# Tuning an antibody against a DUF971 protein

The target is a DUF971 domain-containing protein from the Bacteroidota/Chlorobiota group, and the sequence here may cover just one domain.

Target sequence: MRPTSIKKTDADTLTVTWDDGAVTPLAIRLLRDECPCAECKGEQILLHQVLPVVQPKRPGHYDIQSLAPVGSYALQIAWGDGHATGLYSWEYLRALASTERSTPAGTP

Its binding site consists mostly of strands, with a few loop residues. The binder is an antibody Fv, with heavy and light variable domains.

Starting design: VH: DVHLQESGPGLVKPSQSLSLTCYVTGYSITSGFDWTWIRQFPGNKLEWMGYITYLGLIAYNPSLKNRISITRDTSKNQFFLKLNSVTAEDTASYYCAAIAHTFEYSNDYWGQGTTLTVSS VL: QIVLTQSPAIMSASPGEKVTLTCSASSTIYLNHLYWYQQKPGSSPKLWIYSTSNLASGVPARFSGSGSGTSYSLTISSLEAEDGASYFCHQDWDYPYTFGGGTKLEIK

In silico complex, binder last:
């Protein structure tokens, strides 16, 4: 499954159209908050020990600095705060849409 | 081959609404394309107004968001523009268009355009 | 919103000359979401170049497009009399989707 179009359709929305005709709107803040790199997901080596120091978000945290396809399987997003290690596979982008449709649990 | 034709009143008074119909032949409006309204002002400036997709998804230019409505009737293979509270600044040629821009190809079909004048 | 600036508004050239039309964007356009339209008096705009550099169907090979980021151009390698028209750049990366103000190319 491959995208035929990727564009911004709202101030906070990146929309992917797929070769099966599906259309997947994705919140840009969700893409940043769910960046798949190890740094953004937090270190999972020692879950009980990895409480990232919460730092103020840098300017450009939710701004797309660059966008490029990687091979035939992923989108690379570089963020305006300098974070550029996130590779969003097509499968991952499709899965994020399903997570967004599911209402998150309340404040635990 | 997609053919589009605009139809509307030509002249509208200020504060009234304009309504335009796009008649589409040669292609079903549910089978593909972004079914789009674009206007061209005196002086040739073009403005994307918004669209309704073949799936019925809508996007509007935020400058028009409180005045614009784009709808469709799939049984008649038509889509529509309504613009409320018009002023002289809405005087333009109005185009309907079928637009499909993909990474591998792009297809555009445009109507001939219809001129709308807003005057007392 | 991305403002597309085309300058000058009017350009004159003789048949056989190389002509380059420019389009400058107020912010980066990603994934080749930059297009060129040709419009002759009394006619609707026609898609001329899509995805920065691809010629639309029926467009003569003397036309080419190039650019990236905020700077794009349309080049006519050897001007022909029928190339006299207004040329508009267009972006559909970020809503609202926008057009440049156009360059009217006059054949001398």
């Amino acid at each position: 499954m491959r995208p035929t179009s990727i564009k911004k359709t709202d101030a906070d929305t990146l929309t992917v159209t797929w070769d099966d005709g599906a259309v997947t709107p994705l919140a840009i803040r969700l893409l940043r908050d769910e960046c798949p790199c190890a740094e953004c997901k937090g270190e999972q080596i020692l879950l009980h020990q990895v409480l990232p120091v919460v730092q103020p978000k840098r300017p450009g945290h939710y701004d797309i600095q660059s966008l490029a396809p990687v091979g035939s399987y992923a989108l690379q997003i570089a963020w305006g705060d300098g974070h550029a290690t996130g590779l969003y596979s097509w499968e991952y982008l499709r899965a994020l849409a399903s997570t967004e449709r599911s209402t998150p649990a309340g404040t635990p | 081959d997609v053919h589009l034709q605009e139809s509307g009143p030509g002249l509208v008074k200020p504060s009234q609404s304009l309504s335009l119909t796009c008649y589409v032949t040669g292609y079903s409006i549910t089978s593909g394309f972004d079914w789009t309204w674009i206007r061209q002002f005196p002086g040739n400036k073009l403005e994307w107004m918004g669209y309704i997709t073949y799936l019925g998804l809508i996007a509007y230019n935020p400058s028009l968001k409180n005045r614009i409505s784009i709808t469709r009737d799939t049984s008649k293979n038509q889509f529509f523009l309504k613009l409320n509270s018009v002023t002289a600044e809405d005087t333009a040629s109005y185009y309907c268009a079928a637009i499909a821009h993909t990474f591998e190809y792009s297809n555009d079909y445009w109507g001939q355009g219809t001129t709308l004048t807003v005057s007392s | 919103q991305i403002v597309l600036t085309q300058s000058p508004a009017i350009m004159s050239a003789s048949p056989g000359e190389k002509v380059t039309l420019t389009c400058s964007a107020s912010s980066t356009i990603y994934l080749n979401h930059l297009y060129w339209y040709q419009q002759k008096p009394g006619s609707s705009p026609k898609l001329w170049i899509y995805s920065t550099s691809n010629l639309a169907s029926g467009v003569p090979a003397r036309f080419s497009g190039s650019g990236s980021g905020t700077s794009y151009s349309l080049t006519i390698s050897s001007l022909e009399a029928e190339d006299g028209a207004s040329y508009f750049c267009h972006q559909d990366w970020d809503y609202p989707y926008t057009f440049g103000g156009g360059t009217k190319l006059e054949i001398k």

The site spans target Pro3 to Ala11, Leu14, Thr17, parts of Gly21 to Pro25, and most of Ile64 to Pro69. Numbering runs sequentially along each chain, not by an antibody scheme. All structures and binding effects here are computed, and would need experiments to confirm them. Each design makes one change to the baseline, the best design so far.

## Light D94R

Light Asp94, in CDR-L3, packs against target Lys8 and forms a salt bridge with it. What happens if it becomes arginine?

The change is predicted to be severely damaging. No reliable bound arrangement emerges, but a likely cause is that attraction to Lys8 gives way to repulsion.

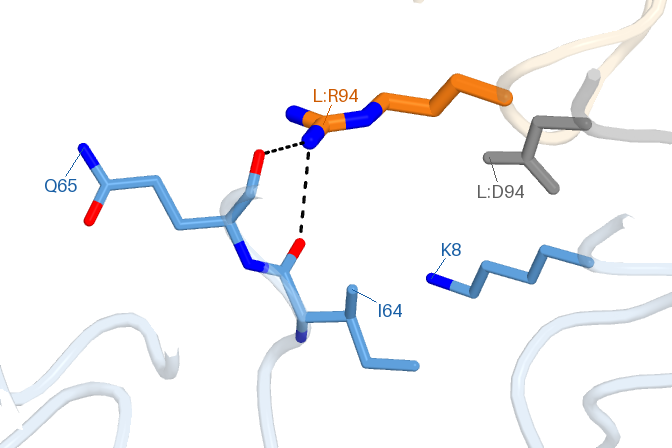
Light D94R near target Lys8, Ile64 and Gln65, with the old side chain gray, the new one orange and target residues blue. Each close-up shows one of several predicted models, with close polar atoms joined by dashes; the description keeps to bonds found in a majority of the models.

## Light Y95G

Next door, light Tyr95 rests against target Thr9 and Asp10. How does glycine fare here?

The calculation strongly disfavors it and cannot place the binder confidently. Glycine removes the packing surface and loosens the backbone, and either could matter.

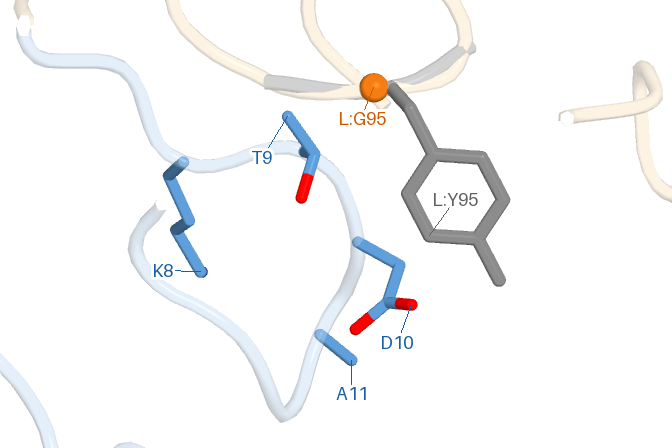
Light Y95G beside target Lys8, Thr9, Asp10 and Ala11.

## Light D94K

Return to light Asp94 and its salt bridge with target Lys8. What does lysine do in its place?

The predicted effect is strongly negative, again without a dependable structure. Two differently shaped basic residues now fare alike, which points to charge as the problem.

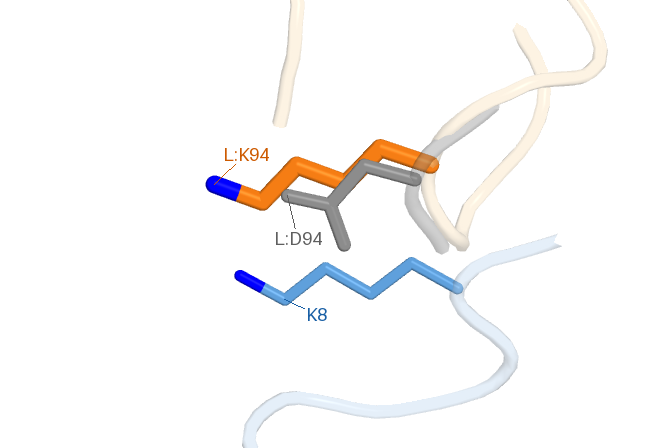
Light D94K beside target Lys8.

## Light Y95L

Leucine offers a branched, nonpolar surface where light Tyr95 meets target Thr9 and Asp10. Can it stand in for the ring?

It is predicted to be highly deleterious. The binding geometry is uncertain, so contacts cannot explain why, but greasy bulk alone seems insufficient.

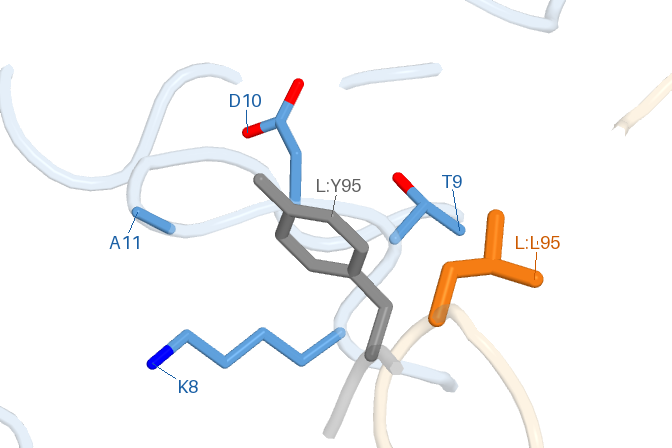
Light Y95L with target Lys8 through Ala11.

## Light Y97S

Light Tyr97 packs on target Lys7 and hydrogen-bonds to the backbone of target Lys8. What follows from shrinking it to serine?

The change is predicted to be neutral, and the baseline stays. Serine makes no lasting target contact, and light Tyr30 loses its packing on target Gln65. The contacts do not explain why these losses cost so little.

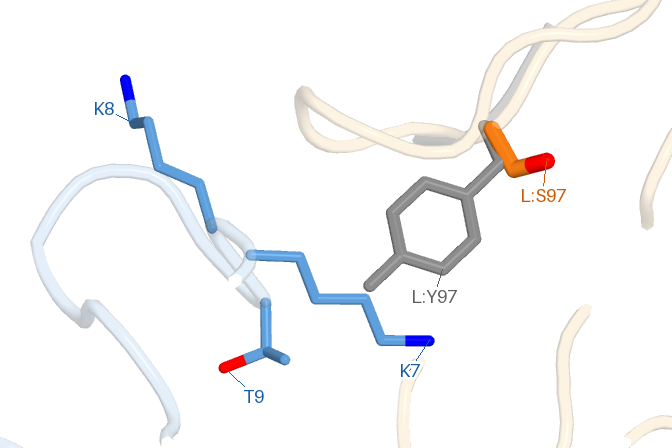
Light Y97S near target Lys7, Lys8 and Thr9.

## Heavy D34G

Heavy Asp34, in CDR-H1, forms a salt bridge with target Lys7. What if glycine replaces it?

This design is disfavored by the calculation. Gly34 has no stable target contact, and light Tyr30 stops packing on target Gln65. Light Asp92 picks up a salt bridge to Lys7, but apparently does not make up the loss.

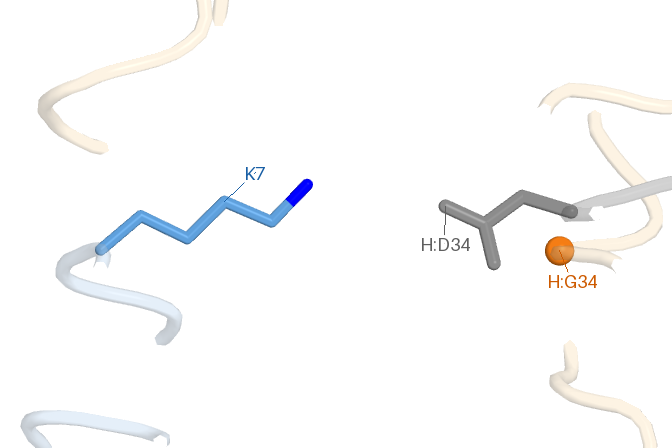
Heavy D34G next to target Lys7.

## Light Y30L

In CDR-L1, light Tyr30 packs along target Gln65, Ser66 and Leu67 and hydrogen-bonds to the Gln65 backbone. How does leucine compare?

It is predicted to be advantageous, and Y30L enters the baseline. Leu30 keeps the packing but gives up the hydrogen bond. A compact side chain may fit this strand better, and an exposed hydrogen bond can be worth little when water competes for both partners.

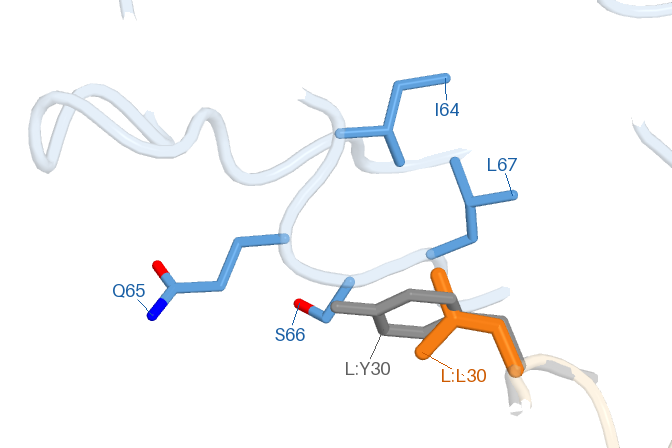
Light Y30L against target Ile64, Gln65, Ser66 and Leu67.

## Light Y95Q

Consider light Tyr95 again, lying on target Thr9 and Asp10. What about polar glutamine?

The predicted effect is negative. Gln95 packs only on Thr9, and light Tyr97 loses its contacts with target Lys7 and Lys8. Lys7 also trades heavy Asp34 for light Asp92. Taken with glycine and leucine, this suggests that tyrosine's broad ring both covers the target and steadies its neighbors.

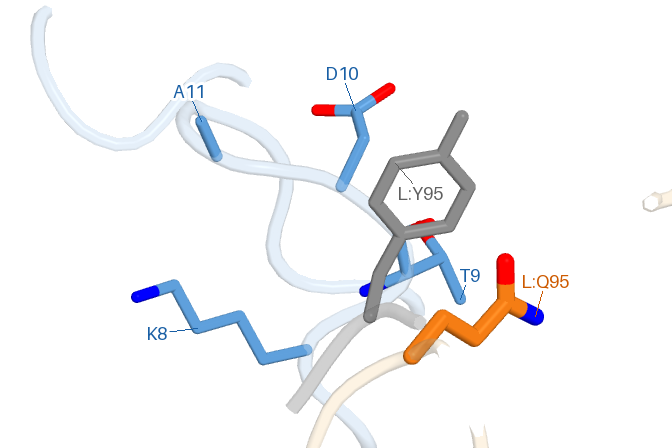
Light Y95Q alongside target Lys8 through Ala11.

## Heavy Y51R

Heavy Tyr51, in CDR-H2, only grazes target Lys7 and Thr9. What does arginine bring?

It is predicted to be tolerated, with no real gain, and is not kept. Arg51 just brushes Thr9, while light Asp92 gains a salt bridge to Lys7. With so little contact, the new charge probably has little influence.

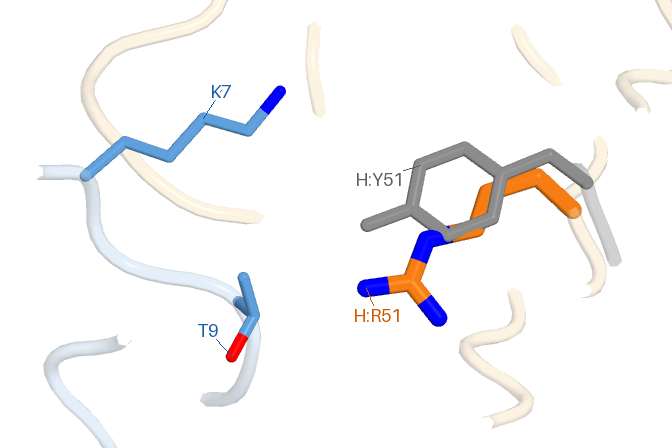
Heavy Y51R near target Lys7 and Thr9.

## Light L30G

Light Leu30 now covers target Gln65, Ser66 and Leu67. What is the effect of reducing it to glycine?

The calculation heavily disfavors this design. Gly30 holds no steady target contact, and heavy Leu57 loses its packing on target Val23. The position seems to need enough side chain to reach the strand, which both tyrosine and leucine supply.

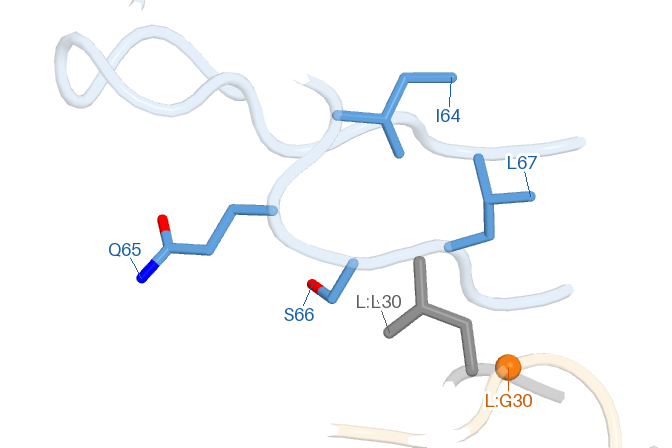
Light L30G opposite target Ile64 through Leu67.

## Heavy L57F

Heavy Leu57, in CDR-H2, packs on target Val23. Does phenylalanine make a difference?

The predicted effect is negligible, so leucine stays. Phe57 rests on the same valine and finds no new partner, suggesting that either hydrophobic shape serves.

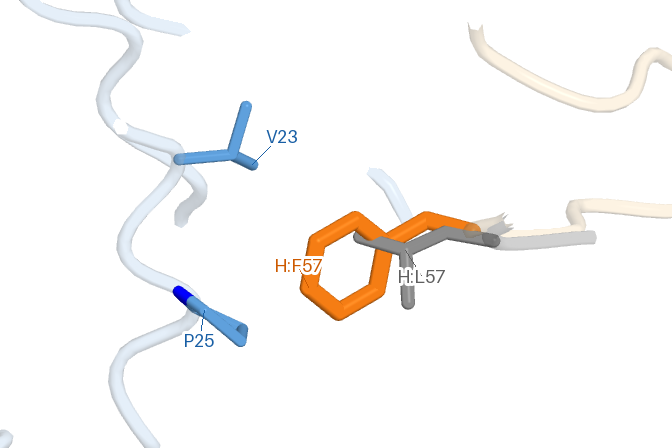
Heavy L57F by target Val23 and Pro25.

## Heavy L55M

Heavy Leu55 also leans on target Val23. How does the more flexible methionine behave?

It is predicted to be neutral and is not carried forward. Met55 keeps the contact, and heavy Tyr54 now packs on Val23 too. Exchanging one sizable nonpolar side chain for another seems to matter little.

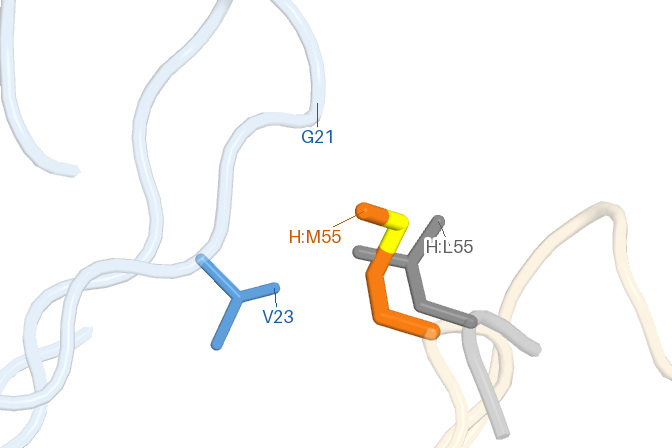
Heavy L55M near target Gly21 and Val23.

## Heavy Y51K

Back at heavy Tyr51, on the fringe of target Lys7 and Thr9, what happens with lysine?

The change is predicted to be deleterious. Lys51 puts its positive charge close to Lys7, which loses its salt bridge to heavy Asp34 and pairs with light Asp92. Arginine showed no such close approach and preserved the Asp34 bridge, so where the charge lands probably matters.

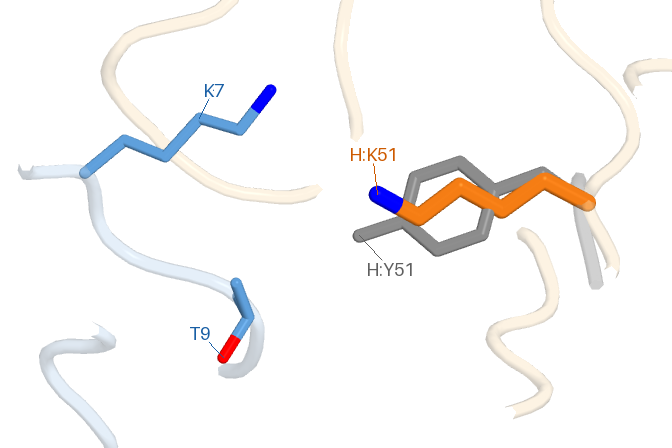
Heavy Y51K beside target Lys7 and Thr9.

## Light L31Y

Light Leu31 sits against the hydrophobic target residues Ile6 and Leu67. What does a larger tyrosine do there?

It is predicted to be very damaging. Tyr31 keeps those contacts and also reaches target Pro69 and Leu75, so lost packing is not the explanation. The ring may crowd this patch or bury its hydroxyl without a partner.

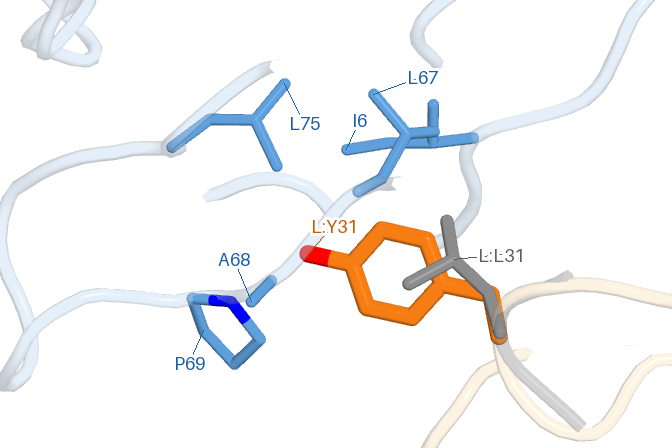
Light L31Y among target Ile6, Leu67, Ala68, Pro69 and Leu75.

## Heavy F103L

Heavy Phe103, in CDR-H3, lies across target Pro3, Thr4, Ser5 and Ile6, with a backbone-to-backbone hydrogen bond to Thr4. Can leucine do the same job?

The calculation disfavors it. Leu103 retains the hydrogen bond and packs on Thr4 and Ile6, but loses Pro3 and Ser5. The flat ring probably covers this stretch more fully.

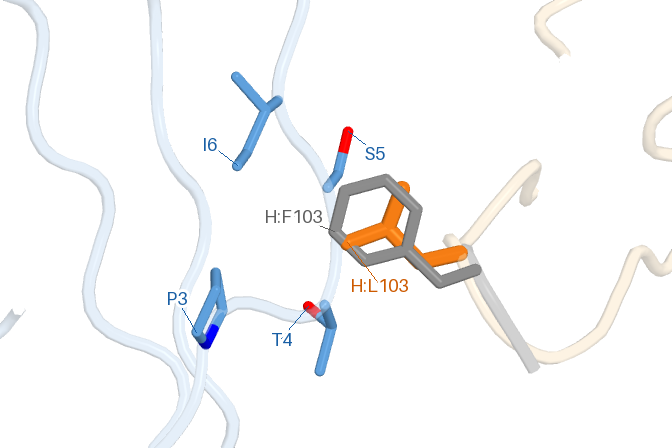
Heavy F103L along target Pro3, Thr4, Ser5 and Ile6.

## Light H33I

Light His33 hydrogen-bonds to the backbone of target Ile6 and packs on target Lys7. How does isoleucine fare?

Here the predicted effect is sharply negative. Ile33 makes no persistent target contact, and light Tyr97 stops packing on Lys7, although light Asp92 gains a salt bridge to it. Isoleucine's side chain cannot hydrogen-bond, so it likely leaves the strand's backbone without a partner.

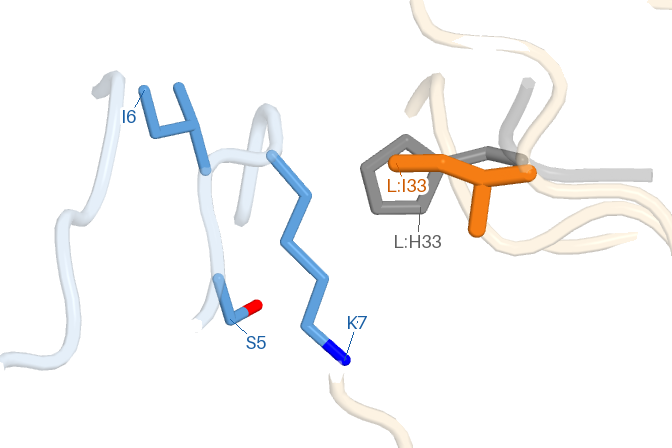
Light H33I facing target Ser5, Ile6 and Lys7.

## Heavy L55A

Heavy Leu55 still packs on target Val23. What comes of trimming it to alanine?

The change is predicted to be beneficial, and L55A joins the baseline. Ala55 still touches Val23, while heavy Tyr54 gains packing on target Gly21 and Val23. Methionine also allowed the Tyr54 contact with Val23, without benefit, so the smaller residue may help by letting the loop settle closer around Gly21.

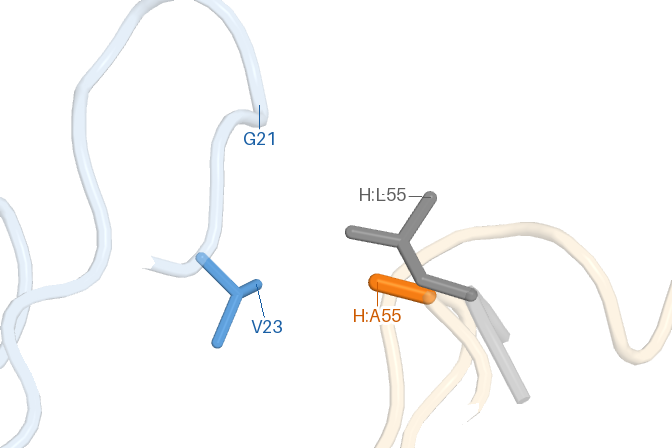
Heavy L55A beside target Gly21 and Val23.

## The final design

The best design carries light Y30L and heavy L55A. The calculation favors it by a large margin over the start, with moderate confidence in the interface. In this model, light Leu30 packs only on target Ser66, and heavy Leu57 also reaches target Pro25.

Final design: VH: DVHLQESGPGLVKPSQSLSLTCYVTGYSITSGFDWTWIRQFPGNKLEWMGYITYAGLIAYNPSLKNRISITRDTSKNQFFLKLNSVTAEDTASYYCAAIAHTFEYSNDYWGQGTTLTVSS VL: QIVLTQSPAIMSASPGEKVTLTCSASSTILLNHLYWYQQKPGSSPKLWIYSTSNLASGVPARFSGSGSGTSYSLTISSLEAEDGASYFCHQDWDYPYTFGGGTKLEIK

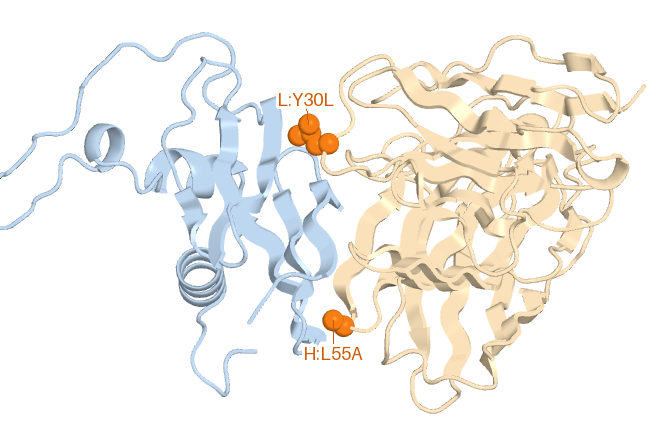
The whole final complex, with the target pale blue, the binder pale orange and side chains that differ from the start as orange spheres.

## What this target wants

The predictions favor a binder that follows the target from Pro3 to Asp10. They prefer acidic residues at heavy 34 and light 94, facing Lys7 and Lys8, aromatic rings at heavy 103 and light 95, and hydrogen-bonding histidine at light 33. Light Trp93 bonds to the Lys8 backbone and packs on target Lys7, Lys8, Leu14 and Leu67, though its importance is untested.

On the flanks, the predictions favor moderate size: leucine at light 30 and 31, by target Ser66 and Leu67, and alanine at heavy 55, by target Val23. Heavy 57 accepts leucine or phenylalanine, and light 97 tolerates serine.

They argue against positive charge close to the target's lysines, glycine in place of a contacting side chain, and tyrosine's extra bulk at light 31, even though it touches more of the target.